# Fitting a minibinder to a bacterial dehydratase

A lone histidine offers the only aromatic ring in this binding site, among glutamines, small hydrophobic side chains and the tail end of the protein chain. The mostly helical patch belongs to our target, a putative pterin-4-alpha-carbinolamine dehydratase from bacteria. Facing it is a minibinder of 70 residues.

Target sequence: MIELSSKQCTESPGDGSALGQDETEELLSSLEPRWQLGEERKSISFTFTFDNYYQTMAFVNVVAQIAHQQNHHPELLISYRQCNIRYSTHSVGGLSVNDFICAAKINIAQKL

Starting binder: SSAEALKREAIAFLRERIAYYRRKYSGPDEGYLADLYATVINKAIARIREAESEEEVFRLLRNLDKVVGL

Predicted structure:
């Protein structure tokens, strides 16, 4: 099985519907443990913490590159030392494989 | 050493990839895109400079490829 971080987001993930519970749990188990499942299985999120605002914003730009490369964009909540990243797929009304692909790439990029 | 030679070759390759993105996104409203790719690639270059083995350099390159597509 090809790991998630090596995959690419697609314009029409899956069959166009949100992932089910079993699929969601399987994909979540393959991510860094701190990725959290949102209410009703509609999003995943991760909070990164840094030493200062400059480091926080530098990482935000890395996330921006991934979002551009994959054409799949998160919601970001940015504060002085924290960046909360929330992924969901509006077109399916919940989660798609694309959310998990981008989450995996973000954790690879964080370790660079 | 062979590790230092690999570092130099990897860094040169990555600098050419930055130059590629500068050419690709050369339109008047596109420069920020090249900057985004350069940011990630330069982060990897910094890590490669500190690498202590060829294995570490290859690992960094494989991981960078997953993020930016080399």
């Amino acid at each position: 099985m090809i790991e998630l971080s090596s995959k690419q987001c697609t314009e029409s993930p899956g069959d166009g519907s949100a992932l089910g519970q079993d699929e969601t749990e399987e994909l979540l188990s393959s991510l860094e443990p701190r990725w959290q499942l949102g209410e009703e299985r509609k999003s995943i999120s991760f909070t990164f913490t840094f030493d200062n605002y400059y480091q926080t914003m530098a990482f935000v730009n890395v996330v921006a590159q991934i979002a551009h490369q994959q054409n799949h964009h998160p919601e970001l909540l940015i504060s002085y030392r924290q960046c909360n990243i929330r992924y969901s797929t509006h077109s399916v009304g919940g989660l798609s494989v694309n959310d998990f692909i981008c989450a995996a790439k973000i954790n690879i990029a964080q370790k660079l | 050493s062979s590790a230092e030679a690999l570092k130099r070759e990897a860094i040169a390759f990555l600098r050419e990839r930055i130059a590629y993105y500068r050419r690709k996104y050369s339109g008047p409203d596109e420069g920020y895109l090249a900057d985004l790719y350069a940011t990630v690639i330069n982060k990897a270059i910094a890590r490669i400079r500190e690498a202590e083995s060829e294995e570490e350099v290859f690992r960094l390159l494989r991981n960078l490829d997953k993020v930016v597509g080399l």

All structures and shifts in binding here come from a computer model that rates predicted interfaces, and none is measured. Each variant changes the binder and is compared with the baseline, the best design up to that point.

## 1. What happens when Lys66 changes to Leu?

Prediction: Predicted affinity falls. Lys66, on the binder's third helix, forms a salt bridge with the target's Glu3, rests against its Ser5 and makes a backbone hydrogen bond to its Lys105. With leucine, the model cannot place the binder reliably. Losing the charge that pairs with Glu3 is a plausible cause, and lysine stays.

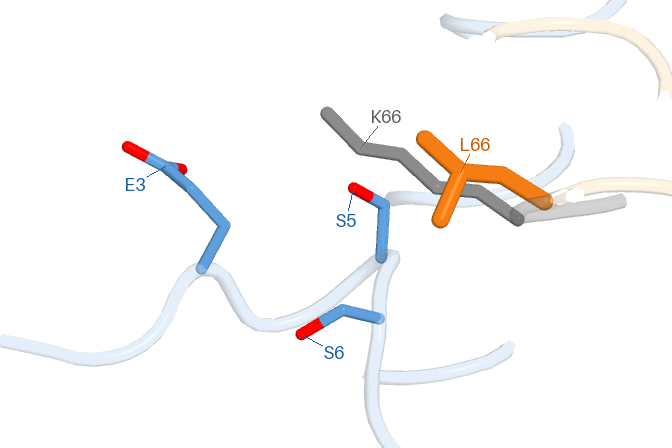
Lys66 to Leu beside target Glu3, Ser5 and Ser6, with the old side chain in gray, the new one in orange and target residues in blue. Here and below, any dashes link polar atoms that lie close in one sampled model; the text counts only contacts that most of the models share.

## 2. What does changing Val40 to Trp do?

Prediction: The variant is far less likely to bind, by the model. Val40, on the binder's second helix, sits against target Val62 and Gln65. Tryptophan leaves the binding arrangement uncertain, probably because its double ring needs much more room than this spot offers. The baseline keeps valine.

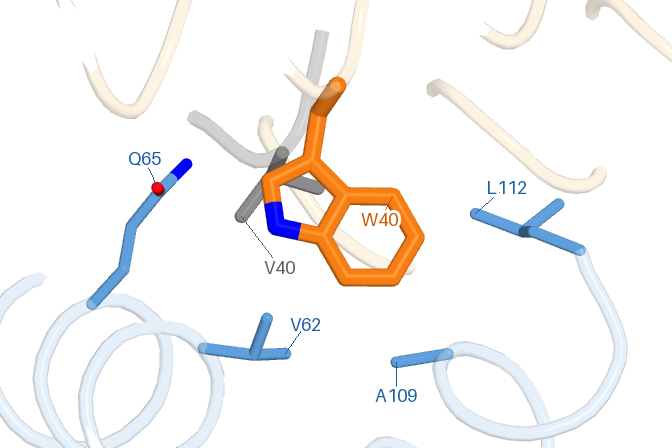
Val40 to Trp, with target Val62, Gln65, Ala109 and Leu112.

## 3. How does Lys43 to Gln fare?

Prediction: This change is predicted to diminish binding. Lys43, on the second helix, lies against the target's last residue, Leu112, and hydrogen bonds to its backbone. Glutamine can also donate hydrogen bonds, but the model finds no dependable complex. Lysine's reach and positive charge may suit the end of the target chain better, and it is retained.

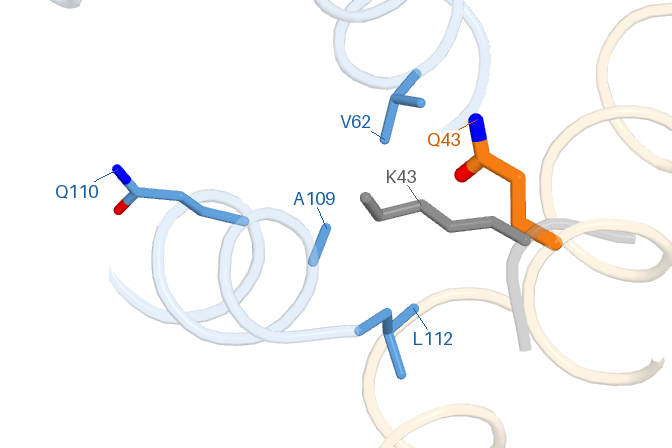
Lys43 to Gln near target Val62, Ala109, Gln110 and Leu112.

## 4. What follows from Asp35 to Ser?

Prediction: Predicted affinity rises. The change removes a negative charge from the second helix, but neither aspartate nor serine keeps a steady contact with the target, so the contacts do not explain the gain. Ser35 joins the baseline.

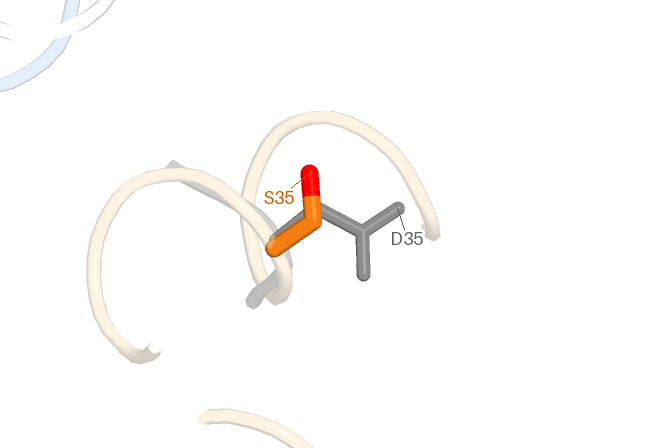
Asp35 to Ser, with no target residue close enough to draw.

## 5. What is the effect of Lys43 to Trp?

Prediction: Predicted affinity is much lower. In the current baseline, Lys43 still leans on target Leu112. Tryptophan replaces a slim, flexible, charged side chain with a rigid ring system, and the binder no longer settles into a trustworthy position. Bulk may compound the loss of charge. Lysine stays.

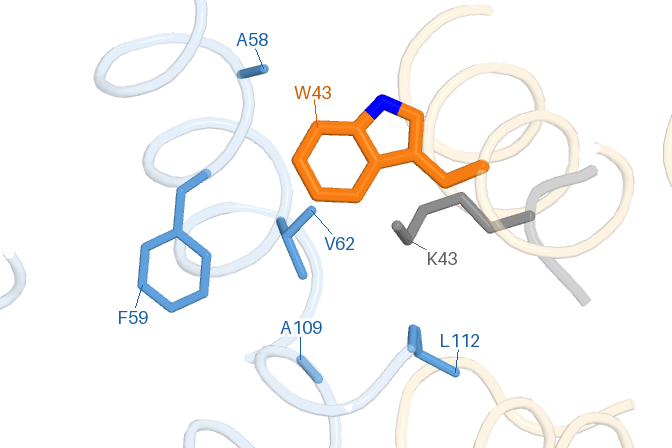
Lys43 to Trp among target Ala58, Phe59, Val62, Ala109 and Leu112.

## 6. What happens when Leu36 changes to Gly?

Prediction: The change is predicted to boost binding greatly. Leu36, on the second helix, presses against target Asn61, Ala64 and Gln65, whereas glycine only grazes Asn61, Val62 and Gln65.

Its neighbors on the binder adjust. Tyr32 now meets target Ala64, Leu33 meets Gln65, and Tyr37 gains a hydrogen bond to Gln65 while giving up His68 and Gln69. A reasonable reading is that leucine acts as a spacer, and removing it lets the two helices fit together better. Gly36 is carried forward.

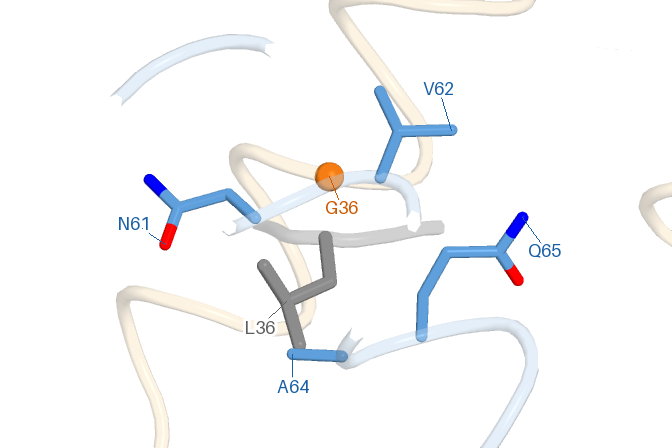
Leu36 to Gly opposite target Asn61, Val62, Ala64 and Gln65.

## 7. How does Lys43 to Tyr fare?

Prediction: The variant is far inferior by the score. Lys43 now hydrogen bonds to the backbone of target Ala109 and Gln110 while touching Leu112. Tyrosine, like glutamine and tryptophan, yields no convincing complex. All three lack lysine's charged amino group, which suggests that this stretch of target backbone favors it. The baseline stands.

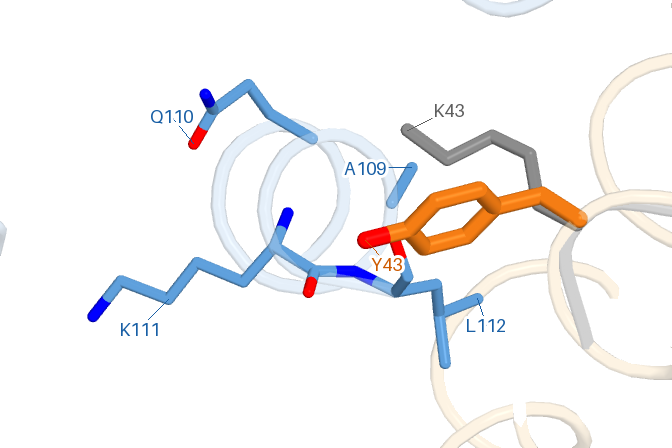
Lys43 to Tyr, laid onto the earlier design's pose, with target Ala109, Gln110, Lys111 and Leu112.

## 8. What do Arg17 to Lys, Glu30 to Ser, Gly31 to Ser and Asn63 to Asp do together?

Prediction: Predicted affinity is higher. Binder positions 17 (first helix), 30 (a loop) and 31 (second helix) have no lasting target contact before or after. Position 63, on the third helix, touches target Ile108 as either asparagine or aspartate.

Elsewhere, binder Lys43 gains a hydrogen bond to the backbone of target Leu112, and binder Arg47 stops resting against that residue. No single change can be given the credit, and all four enter the baseline.

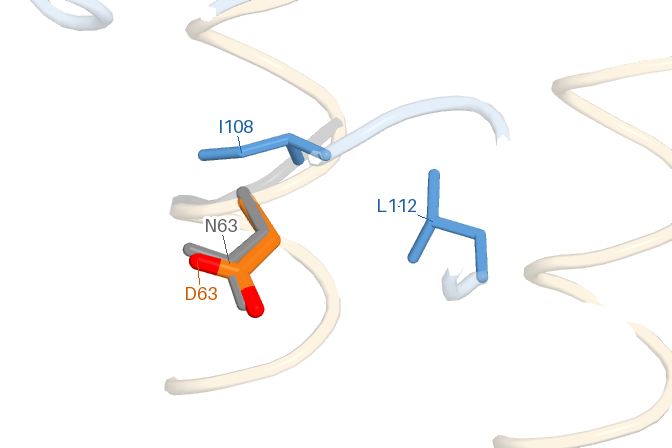
Asn63 to Asp, with target Ile108 and Leu112.

## 9. What follows from Leu60 to Val?

Prediction: Predicted affinity is about the same. Either side chain at this third-helix position only brushes target Leu112, so trimming it probably matters little. Binder Arg47 regains its contact with Leu112 without evident benefit, and the baseline keeps Leu60.

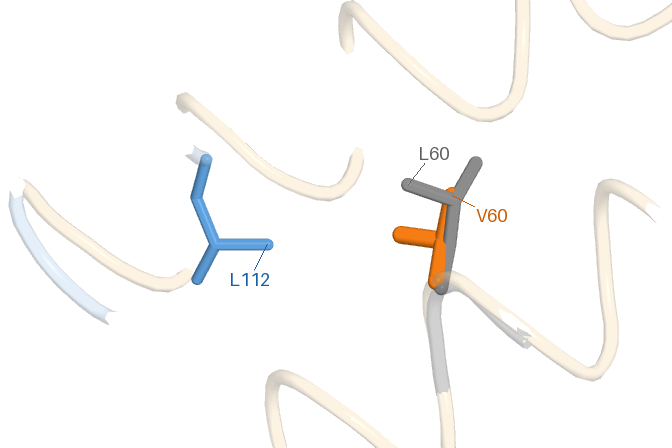
Leu60 to Val beside target Leu112.

## 10. What does changing Tyr25 to Phe do?

Prediction: The two designs are about level by the score. Tyr25, in a binder loop, hydrogen bonds to the site's histidine, His68. Phenylalanine lacks the hydroxyl for that bond and lies against the histidine instead. Ring contact appears to be a fair substitute, though Tyr25 remains in the baseline.

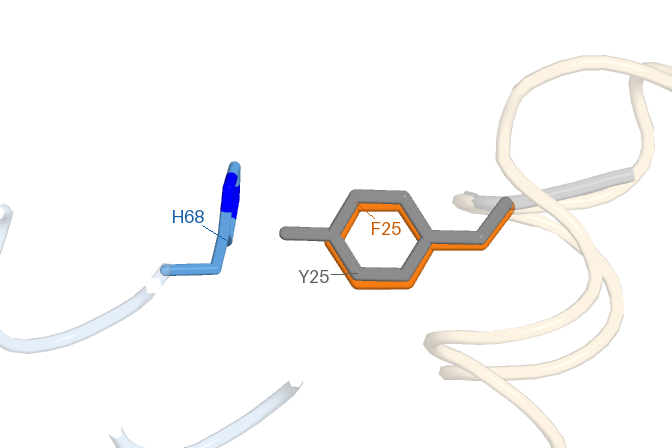
Tyr25 to Phe next to target His68.

## 11. How does Val40 to Trp fare on the current baseline?

Prediction: Predicted affinity falls steeply. Binder Val40 now nestles against target Val62 and Ala109, and tryptophan again leaves the model unsure where the binder belongs. The same result in two backgrounds strengthens the inference that this hydrophobic spot has little spare room. Valine stays.

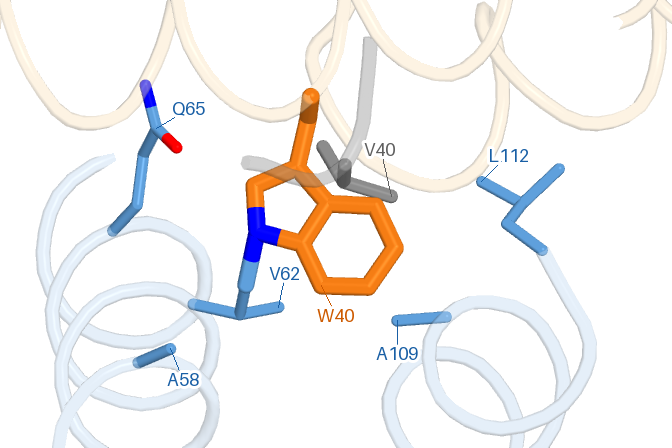
Val40 to Trp among target Ala58, Val62, Gln65, Ala109 and Leu112.

## 12. What happens when Gly36 changes back to Leu?

Prediction: By the model, this variant is much less likely to bind. Leucine recovers its contacts with target Asn61, Ala64 and Gln65. Binder Tyr32 trades Ala64 for a hydrogen bond to Asn61, Leu33 loses Gln65, and Tyr37 moves its hydrogen bond from Gln65 to Gln69 and touches His68 again.

This largely reverses the rearrangement in variant 6. A side chain can apparently make contacts of its own while holding its neighbors in a poorer fit. Gly36 stays.

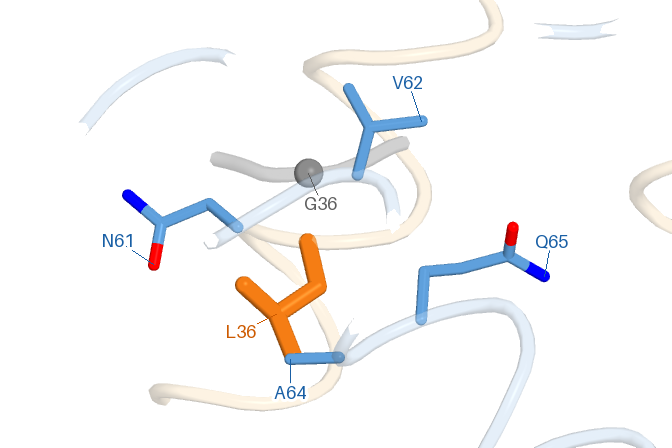
Gly36 to Leu opposite target Asn61, Val62, Ala64 and Gln65.

## 13. What is the effect of Leu33 to Glu?

Prediction: The change is predicted to diminish binding sharply. Leu33, on the second helix, touches both Gln65 and His68 of the target. Glutamate keeps only the histidine contact, and binder Tyr25 loses its hydrogen bond to that residue. A carboxylate is costly to shield from water and probably covers this surface less well than leucine, which is retained.

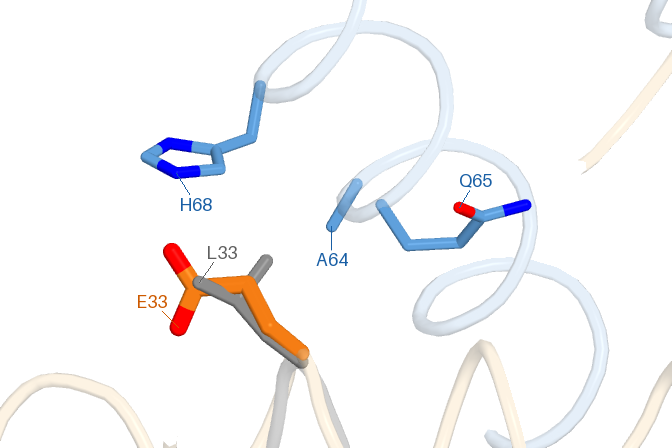
Leu33 to Glu, with target Ala64, Gln65 and His68.

## 14. What do Tyr37 to Leu, Leu60 to Val, Lys66 to Asn and Val67 to Leu do together?

Prediction: Predicted affinity is far lower. On the binder's second helix, Leu37 still touches target Gln65 but cannot make tyrosine's hydrogen bond. On the third, Val60 has no steady partner. Asn66 keeps the backbone hydrogen bond to target Lys105, loses the Glu3 salt bridge, and exchanges Ser5 and Ile108 for Ser6. Leu67 holds on to target Ile66 and Ala109 but swaps Ile108 for Lys105.

Binder Val40 also loses target Ala109, and Lys43 its bond to Gln110, although Leu33 gains a backbone hydrogen bond to Gln65. Leu60 to Val is roughly neutral alone, which casts suspicion on the other three changes without separating them. None is kept.

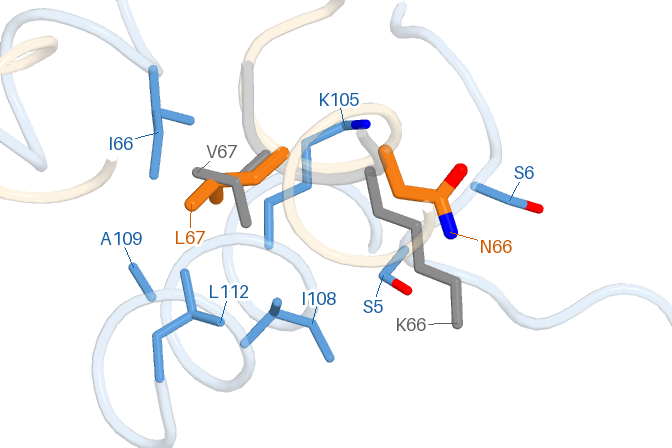
Val67 to Leu and Lys66 to Asn, with target Ser5, Ser6, Ile66, Lys105, Ile108, Ala109 and Leu112.

## 15. What follows from Gly36 to Val?

Prediction: By the score, valine is greatly inferior. It makes firmer contact than glycine with target Asn61 and Val62, and binder Val67 picks up Leu112. However, binder Tyr32, Thr39 and Val40 lose target Ala64, Val62 and Ala109, respectively. Even this smaller branched side chain seems to prop the helices apart, so glycine remains.

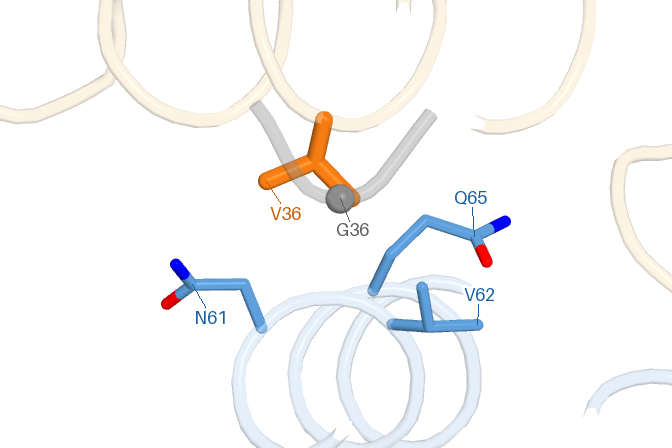
Gly36 to Val facing target Asn61, Val62 and Gln65.

## 16. What does changing Tyr37 to Phe do?

Prediction: Predicted affinity holds roughly steady. Binder Tyr37 lies against target Gln65 and hydrogen bonds to it. Phenylalanine gives up the bond but touches both Gln65 and Gln69. As at position 25, the hydroxyl looks dispensable when the ring remains. The baseline keeps tyrosine.

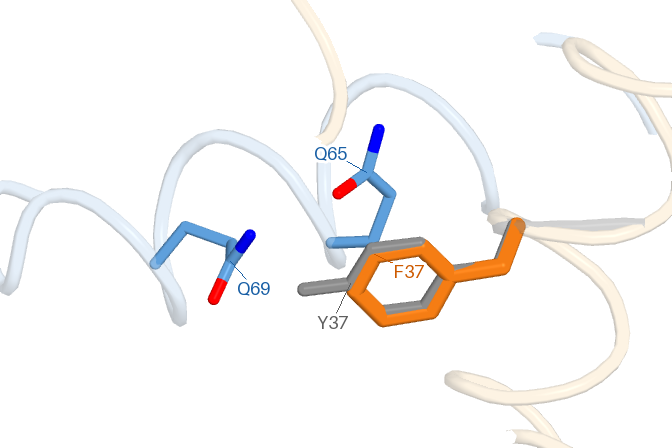
Tyr37 to Phe beside target Gln65 and Gln69.

## The resulting design

The best design overall is variant 8, whose predicted affinity is far higher than the starting binder's and whose interface is modelled with confidence. It carries Arg17 to Lys, Glu30 to Ser, Gly31 to Ser, Asp35 to Ser, Leu36 to Gly and Asn63 to Asp.

Final binder: SSAEALKREAIAFLREKIAYYRRKYSGPDSSYLASGYATVINKAIARIREAESEEEVFRLLRDLDKVVGL

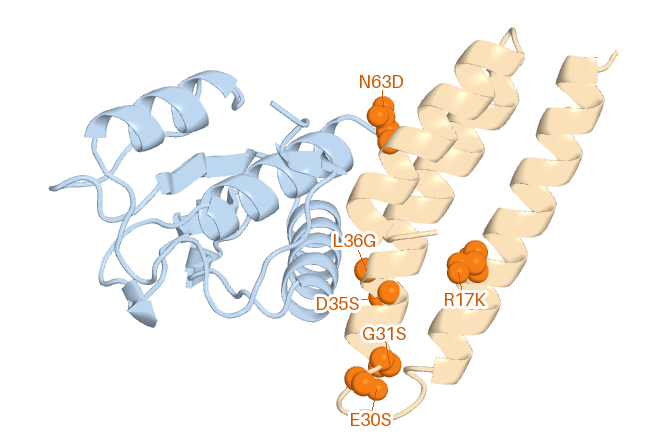
The whole final complex, with the target in pale blue, the binder in pale orange and side chains that differ from the start as orange spheres.

## What this target wants from a binder

The predictions favor a close fit between the binder's second helix and the target helix that carries Val62, Gln65 and His68. On the binder, that means glycine at 36, a compact hydrophobic residue such as valine at 40, and nonpolar leucine at 33. Tyrosine and phenylalanine serve about equally at either 25 or 37.

Near the ends of the target chain, the model prefers two binder lysines: Lys43 for the backbone around target Leu112, and Lys66 for target Glu3. Binder Val67 covers target Ile66, Ile108 and Ala109, while binder Arg47 and Val68 add hydrogen bonds, though none of these three is tested alone.

The predictions argue against leucine or valine at 36, tryptophan at 40, glutamate at 33, and the uncharged replacements tried for either lysine. Above all, they favor leaving room at position 36, apparently so that the surrounding side chains can settle against the target.